The site on this DUF5615 domain-containing protein posed a problem of mixed chemistry. Hydrophobic side chains on a helix and neighbouring strands lay among lysines, arginines and acidic residues, so an antibody Fv had to cover nonpolar surface while accommodating charges of both signs.

Target sequence: MKVKFLVDECTGKRLSNLLNVAGYDTIFVGDWKPSAPDDEVLDKANIEGRVLITDDKDFGELVFRLEKPSSGVILIRTSTTNSAIRMHLLETLLKSTNVYKKFIVLKDKVFKIRDA

Starting Fv: VH: QVQLVQSGAEVKKPGSSVKVSCKASGGTSSYLFISWVRQAPGQGLEWMGRITEFLDSENYAQKFQGRVTITADESTSTAYMELSSLRSEDTAVYYCASADRSRGQRPDDFGIWGQGTMVTVSS VL: DIQMTQSPSSLSASVGDRVTITCRASQGISSYLAWYQQKPGKAPKLLIYDASTLHTGVPSRFSGSGSGTDFTFTISSLQPEDIATYYCQQGGSIAVTFGGGTKVEIK

The two are predicted to dock like this:
């Protein structure tokens, strides 16, 4: 069964669309509830068993520090915002790594991982 | 048993800078989470800032923004706090602190403290 | 930064007395609050985190309660070794802040 995702509003709808085209059940926060508060975003991801994808540094920092139980988080810290490049990096990660219940910092050439 | 060991006491002149080190040992984590907290004689605790190595992130208290720089050297498991443009009111004990992650503490629950470094700023 | 208003700034009580210290946050911090004990010349010691979770090895006479903005720390029966300064600390925002401290003395 493929991983399910929730893509944060500021991370962008195009990445969410690319994930859906690739066969990952993906919800974009901007389609579900525009301007949703961070707590509601976290609740939706966890209730539905979705890995949260965000490139918002401050949101990622707060999620990391508060250590709420989660289905997983991927914090994108790439040098580009190009969704096709980010999609390629995500697919490379998913090919080698179980992302459920992990906190992952995804960078241009490497990633960092720990249990969420 | 994570331990935090700090560099020795320093005496500085006004207008200079000080850099205090904090070496972490005895843990299984490869990523530093280090906050810096100071205490002037007879005064309360003041959080200065933190480095979160896992996130490549530093955060500073508003009061110290622009004067404090916190860095880390992953290869030596050592964090550094540098405070510039020193004034007499910067005379304080400077602590590094972190969570005891083996006890389920969140990053800002300071279960582990360094021994403190006295910095005296005098003419 | 979130302001932490801790009161009282000092108190004096007899051995066996119930001691209560309060902290108020300027914004909601859920339950992300810790309490520390500090004795002269020593680093602070964590007593309570998550508002009410007792840290390992801390005597059961220490307790904490509260959520949101209003928090309480209690020593149910003050002992001579409890002479110290106590601090609250919020961790609910990116910037950490401490309360001003409460010096506890024996009459």
């Amino acid at each position: 069964m493929k991983v399910k995702f929730l893509v944060d509003e500021c991370t962008g709808k195009r990445l969410s669309n690319l994930l859906n085209v690739a066969g990952y059940d993906t919800i974009f926060v901007g389609d579900w509830k525009p301007s949703a508060p961070d707590d509601e975003v976290l609740d939706k991801a966890n209730i539905e068993g979705r890995v949260l994808i965000t490139d918002d540094k401050d949101f990622g920092e707060l999620v990391f520090r508060l250590e709420k139980p989660s289905s997983g988080v991927i914090l994108i810290r790439t040098s580009t915002t190009n969704s096709a490049i980010r999609m390629h990096l995500l697919e490379t990660l998913l090919k080698s790594t179980n992302v459920y219940k992990k906190f992952i910092v995804l960078k241009d050439k490497v990633f960092k991982i720990r249990d969420a | 048993q994570v331990q935090l060991v700090q560099s020795g006491a320093e005496v500085k002149k006004p207008g200079s800078s000080v850099k205090v080190s904090c070496k972490a040992s005895g843990g299984t984590s490869s990523y530093l989470f280090i906050s810096w907290v100071r205490q002037a004689p007879g005064q309360g605790l003041e959080w200065m800032g933190r480095i979160t190595e896992f996130l490549d992130s530093e955060n500073y208290a508003q009061k110290f923004q622009g004067r404090v720089t916190i860095t880390a050297d992953e290869s030596t498991s050592t964090a550094y706090m540098e405070l510039s443009s020193l004034r007499s009111e910067d005379t304080a004990v400077y602590y590094c602190a972190s969570a005891d992650r083996s006890r389920g503490q969140r990053p800002d629950d300071f279960g582990i403290w360094g021994q403190g470094t006295m910095v005296t700023v005098s003419s | 930064d979130i302001q932490m208003t801790q009161s009282p700034s000092s108190l004096s009580a007899s051995v066996g007395d119930r001691v209560t210290i309060t902290c108020r946050a300027s914004q909601g911090i859920s339950s992300y609050l810790a309490w520390y004990q500090q004795k002269p010349g020593k680093a602070p010691k964590l007593l309570i985190y998550d508002a009410s979770t007792l840290h390992t090895g801390v005597p059961s006479r220490f307790s904490g309660s509260g959520s949101g903005t209003d928090f309480t720390f209690t020593i149910s029966s003050l002992q001579p070794e409890d002479i110290a300064t106590y601090y609250c600390q919020q961790g609910g925002s990116i910037a950490v802040t401490f309360g001003g401290g409460t010096k506890v003395e024996i009459k």

All structures and binding outcomes here were computational predictions, and none was measured. Numbering is sequential along each chain; VH and VL mark antibody residues, and unmarked contact partners belong to the target. Each variant was built on the incumbent, the best design up to that point, and compared with it.

With VH Y31→D in CDR-H1 and VH D56→Y in CDR-H2, predicted binding was stronger than for the starting design. VH Y31 had rested against target K112, whereas the aspartate formed salt bridges with K112 and R114. VH 56 gave up its salt bridges to K107 and K112, and the tyrosine lay against those lysines and V105, with a backbone hydrogen bond to R77. VH S29 and framework VH E74 also picked up R114 and K112, respectively. This variant could not apportion the gain, and both substitutions were carried forward.

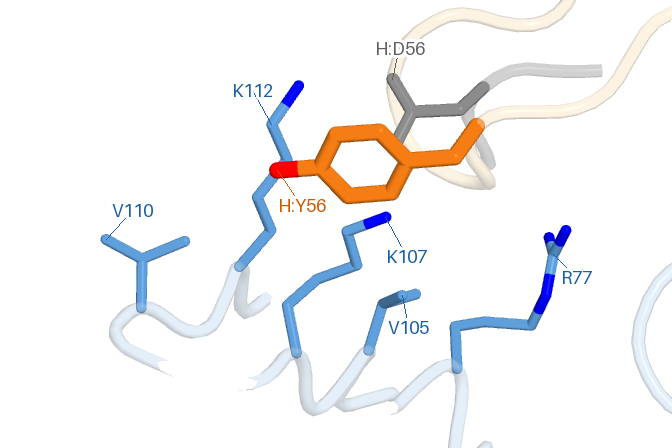
VH D56→Y beside target R77, V105, K107, V110 and K112, with the old side chain gray, the new one orange and target residues blue. Throughout, dashed lines are the polar contacts of just the one model drawn; the description keeps to bonds found in a majority of the models.

The VL I94→L variant, altered in CDR-L3, was predicted to bind about as well as the incumbent. Leucine covered target D58, E61 and L62 just as isoleucine had, suggesting that this stretch of helix accepted either shape. The incumbent was kept.

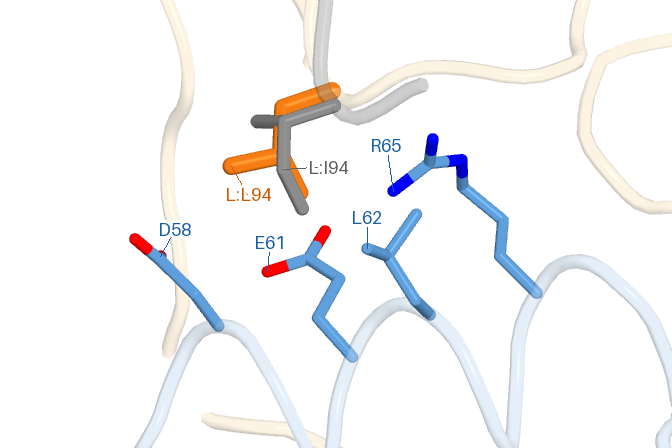
VL I94→L beside target D58, E61, L62 and R65.

Following VH D108→S in CDR-H3 and VL Y32→S in CDR-L1, the modelled complex showed greatly impaired binding. The salt bridge from VH D108 to target R65 disappeared, as did the contact of VL Y32 with L66, and VH R106 also let go of L66. The short, neutral serines apparently left this end of the helix poorly held, though their individual costs were not separated.

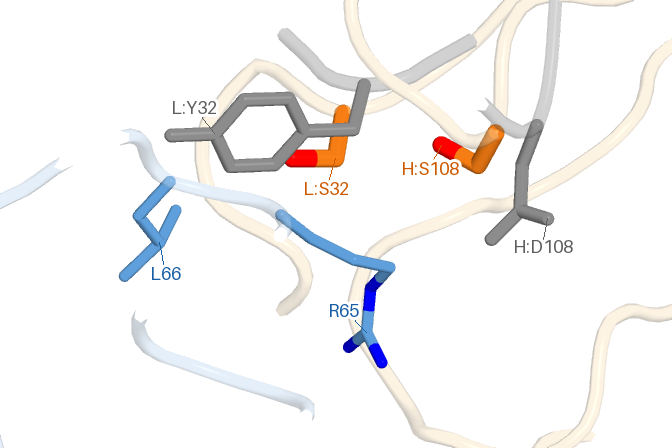
VH D108→S and VL Y32→S with target R65 and L66.

Given VH P107→Y in CDR-H3, the variant was expected to surpass the incumbent. Proline had touched only target R65. Tyrosine kept that contact, extended onto F64 and hydrogen-bonded to R114. A ring tipped with a hydroxyl plausibly suited this boundary between aromatic and charged surface, outweighing the packing that VH R106 lost on L66 and E67. This variant became the incumbent.

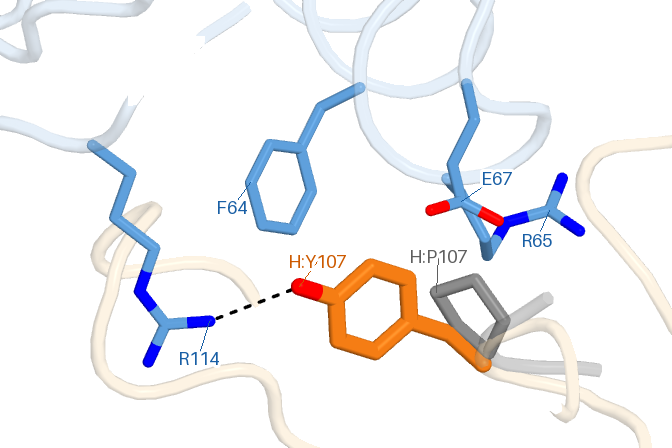
VH P107→Y among target F64, R65, E67 and R114.

Predicted binding for the reversion VH Y56→D was weaker than for the incumbent. Aspartate kept the backbone hydrogen bond to target R77 and recovered a salt bridge with K107, but lost the ring's coverage of V105, K107 and K112. Lysines have long hydrocarbon stems, and lying across them seemed more useful here than pairing with a charged tip. The tyrosine stayed.

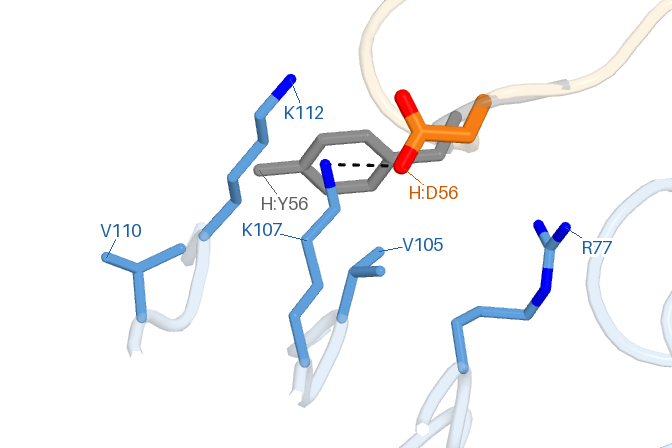
VH Y56→D beside target R77, V105, K107, V110 and K112.

The VH D108→E variant bound about the same in the model. Glutamate preserved both the packing and the salt bridge with target R65, so the flexible arginine apparently accommodated either length of acid. Aspartate was retained.

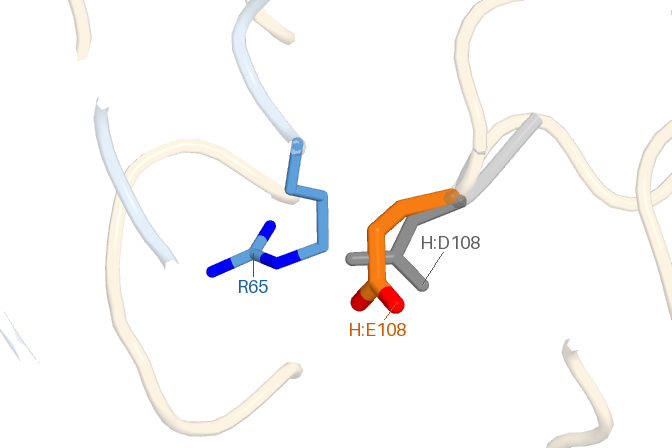
VH D108→E facing target R65.

After VH L55→Q in CDR-H2, computed binding fell sharply. Leucine had nestled against target E61, F64 and F103, with a backbone hydrogen bond to R77. The variant could not be placed reliably on the target, so its contacts were unknown. A polar amide among those phenylalanine rings would probably have been costly to bury.

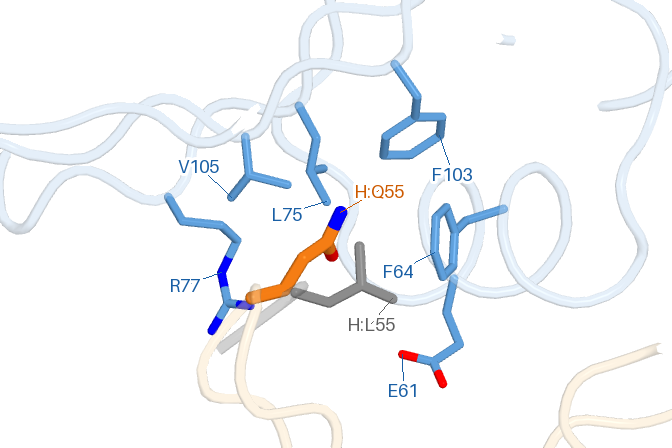
VH L55→Q, with the variant laid onto the earlier design's pose, near target E61, F64, L75, R77, F103 and V105.

With VH R101→A in CDR-H3 and VL G91→L in CDR-L3, the variant was expected to fall short of the incumbent. Alanine lost the arginine's salt bridge to target E67 and found no lasting partner. VL G91 had only grazed R65 and L66, and leucine merely brushed L66. The missing charge pair was a likely cause, although the leucine's own effect was unresolved.

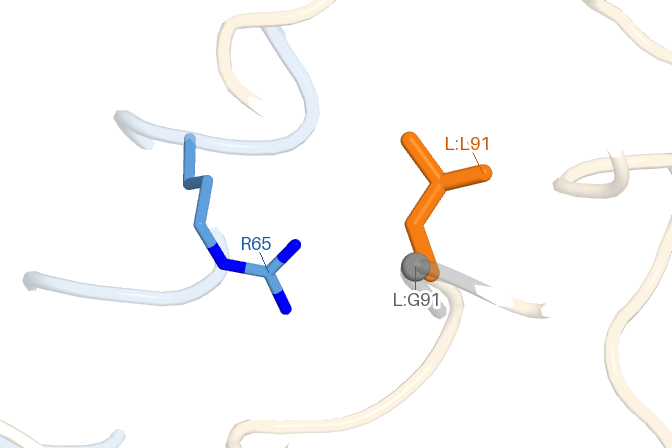
VL G91→L near target R65.

Predicted binding for VH F54→V in CDR-H2 together with VH D108→A was far below the incumbent's. Phenylalanine had spanned target F64, F103, V105, K112, I113 and R114; the smaller valine no longer reached F103, V105 or I113. Alanine meanwhile removed the salt bridge to R65, and VH D31 and VH E53 lost their bonds to K112. Hydrophobic coverage and charge pairing went together, so neither substitution could be blamed alone.

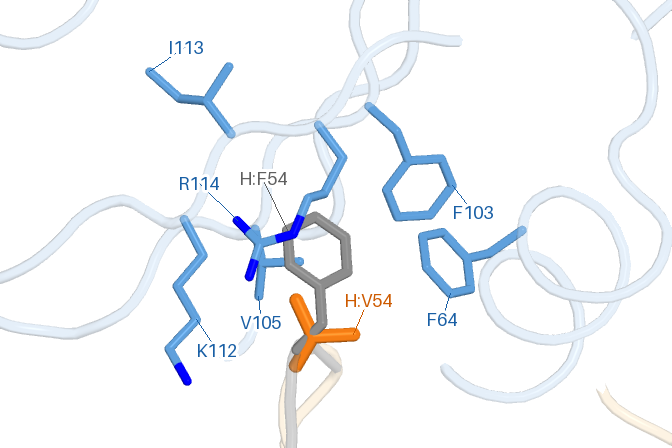
VH F54→V among target F64, F103, V105, K112, I113 and R114.

The VH R101→I variant was predicted to bind less well. Like alanine, isoleucine made no persistent contact with the target, and the salt bridge to E67 was lost. Made alone, this substitution strengthened the inference that the position needed arginine's reach and charge.

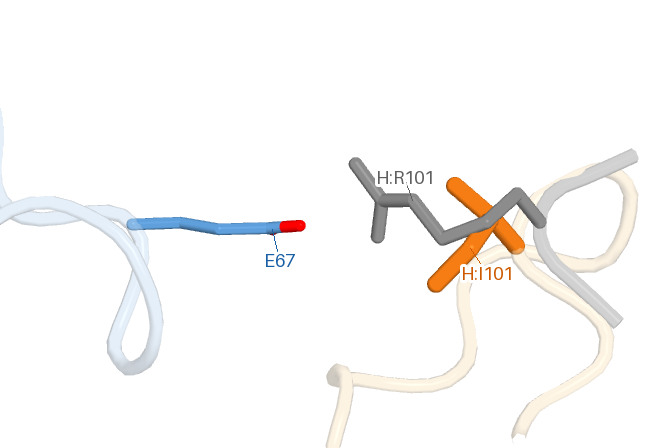
VH R101→I near target E67.

Following VH S57→N in CDR-H2 and VL Y32→R, the complex showed reduced binding in the model. Asparagine kept serine's hydrogen bond to target E61 but only leaned on K57, to which serine had also bonded. Arginine still touched L66, as tyrosine had, and added hydrogen bonds to the backbone of R65 and L66. With contacts largely kept or gained, the structure did not explain the decline.

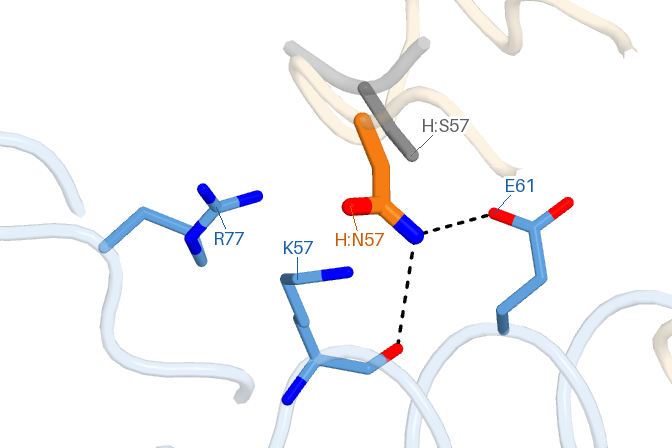
VH S57→N beside target K57, E61 and R77.

Given VH R50→V in CDR-H2, the variant was expected to trail the incumbent. Arginine had formed a salt bridge with target E61 while sitting close to the like charge of R65. Valine removed that potential repulsion and still touched R65, but could not pair with E61, and VL Y32 slipped off L66. The salt bridge appeared to be worth the awkward neighbour.

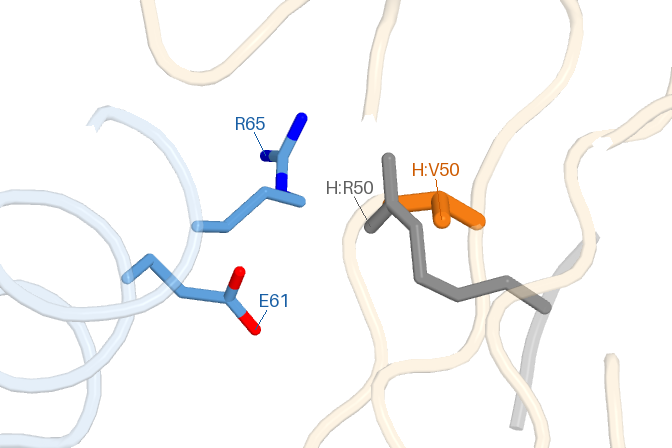
VH R50→V beside target E61 and R65.

Computed binding for VH S29→R in CDR-H1 was roughly level with the incumbent's. Serine had only skimmed target R114 in that design, and arginine settled on no partner, consistent with a peripheral position. Serine was kept.

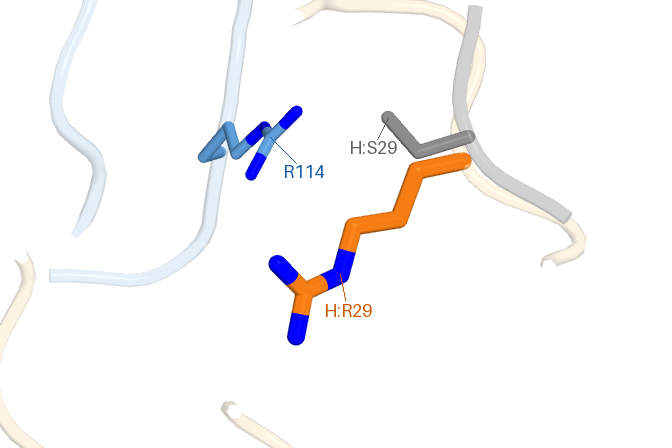
VH S29→R near target R114.

The variant combining VH R50→Q and VH Y56→E was predicted to bind more weakly. Glutamine hydrogen-bonded to target R65 but gave up the salt bridge with E61. Glutamate paired with K107 and K112 but lost tyrosine's packing on V105 and K112, while VH D31 lost its own bridge to K112. The result agreed with the single substitutions at both positions, without showing which mattered more.

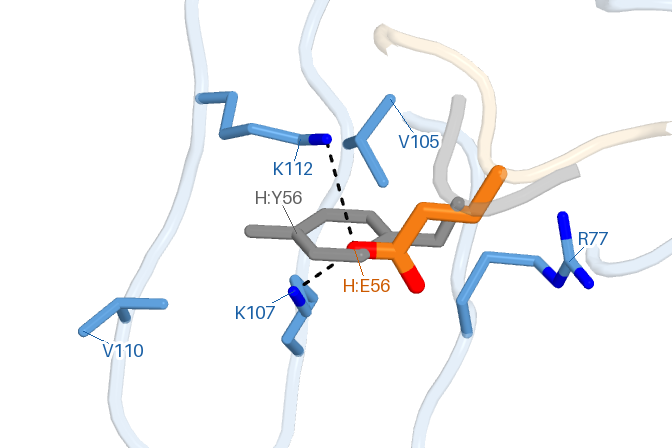
VH Y56→E beside target R77, V105, K107, V110 and K112.

After VH R50→Y, modelled binding was severely impaired. Tyrosine touched target E61 and R65 and hydrogen-bonded to E61, but the salt bridge was gone, as with valine and glutamine. VH L55 also lost its contact with E61 and its backbone bond to R77. The rigid ring may have disturbed the seating of CDR-H2, which would account for the larger drop.

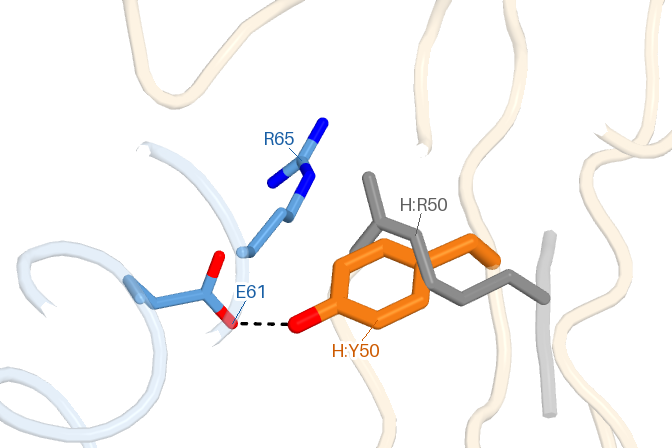
VH R50→Y beside target E61 and R65.

Given VH E53→T in CDR-H2, the variant was expected to outperform the incumbent. Both residues hydrogen-bonded to target K112 through the backbone, and the only new contact was a hydrogen bond from VH S29 to R114. That bond had also appeared with VH R101→I, so the contacts gave no clear reason for the gain. The threonine was carried forward.

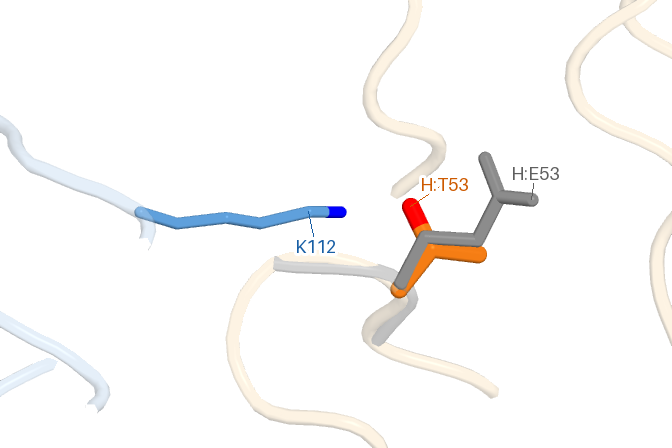
VH E53→T beside target K112.

This last variant was the best overall. It combined VH Y31→D, E53→T, D56→Y and P107→Y, had a confidently modelled interface, and was predicted to bind far better than the starting Fv.

Final Fv: VH: QVQLVQSGAEVKKPGSSVKVSCKASGGTSSDLFISWVRQAPGQGLEWMGRITTFLYSENYAQKFQGRVTITADESTSTAYMELSSLRSEDTAVYYCASADRSRGQRYDDFGIWGQGTMVTVSS VL: DIQMTQSPSSLSASVGDRVTITCRASQGISSYLAWYQQKPGKAPKLLIYDASTLHTGVPSRFSGSGSGTDFTFTISSLQPEDIATYYCQQGGSIAVTFGGGTKVEIK

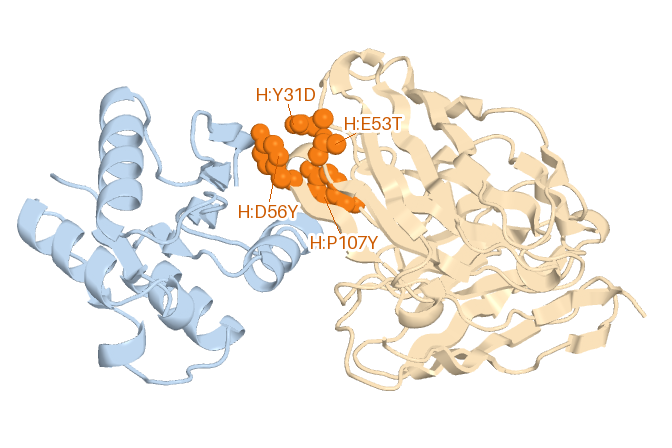
The final complex, with the target pale blue, the Fv pale orange and side chains that differ from the start as orange spheres.

Taken together, the predictions favored a hydrophobic centre, with VH F54 and VH L55 covering the surface around target F64 and F103. At its edges they favored tyrosines, VH Y56 across V105 and the lysines, and VH Y107 on F64 and R65. Charged partners completed the interface: arginine at VH 50 for E61, arginine at VH 101 for E67, and either acid at VH 108 for R65. VH D31 paired with K112 and R114, and VL Y32 covered L66, though neither was tested alone. Threonine was preferred to glutamate at VH 53, while VH 29 and VL 94 tolerated the substitutions tried.

The predictions argued against a polar residue at VH 55, an acid at VH 56 despite the nearby lysines, and the loss of either VH R50 or VH R101. They also disfavored shrinking VH F54 or VL Y32 while removing the acid at VH 108.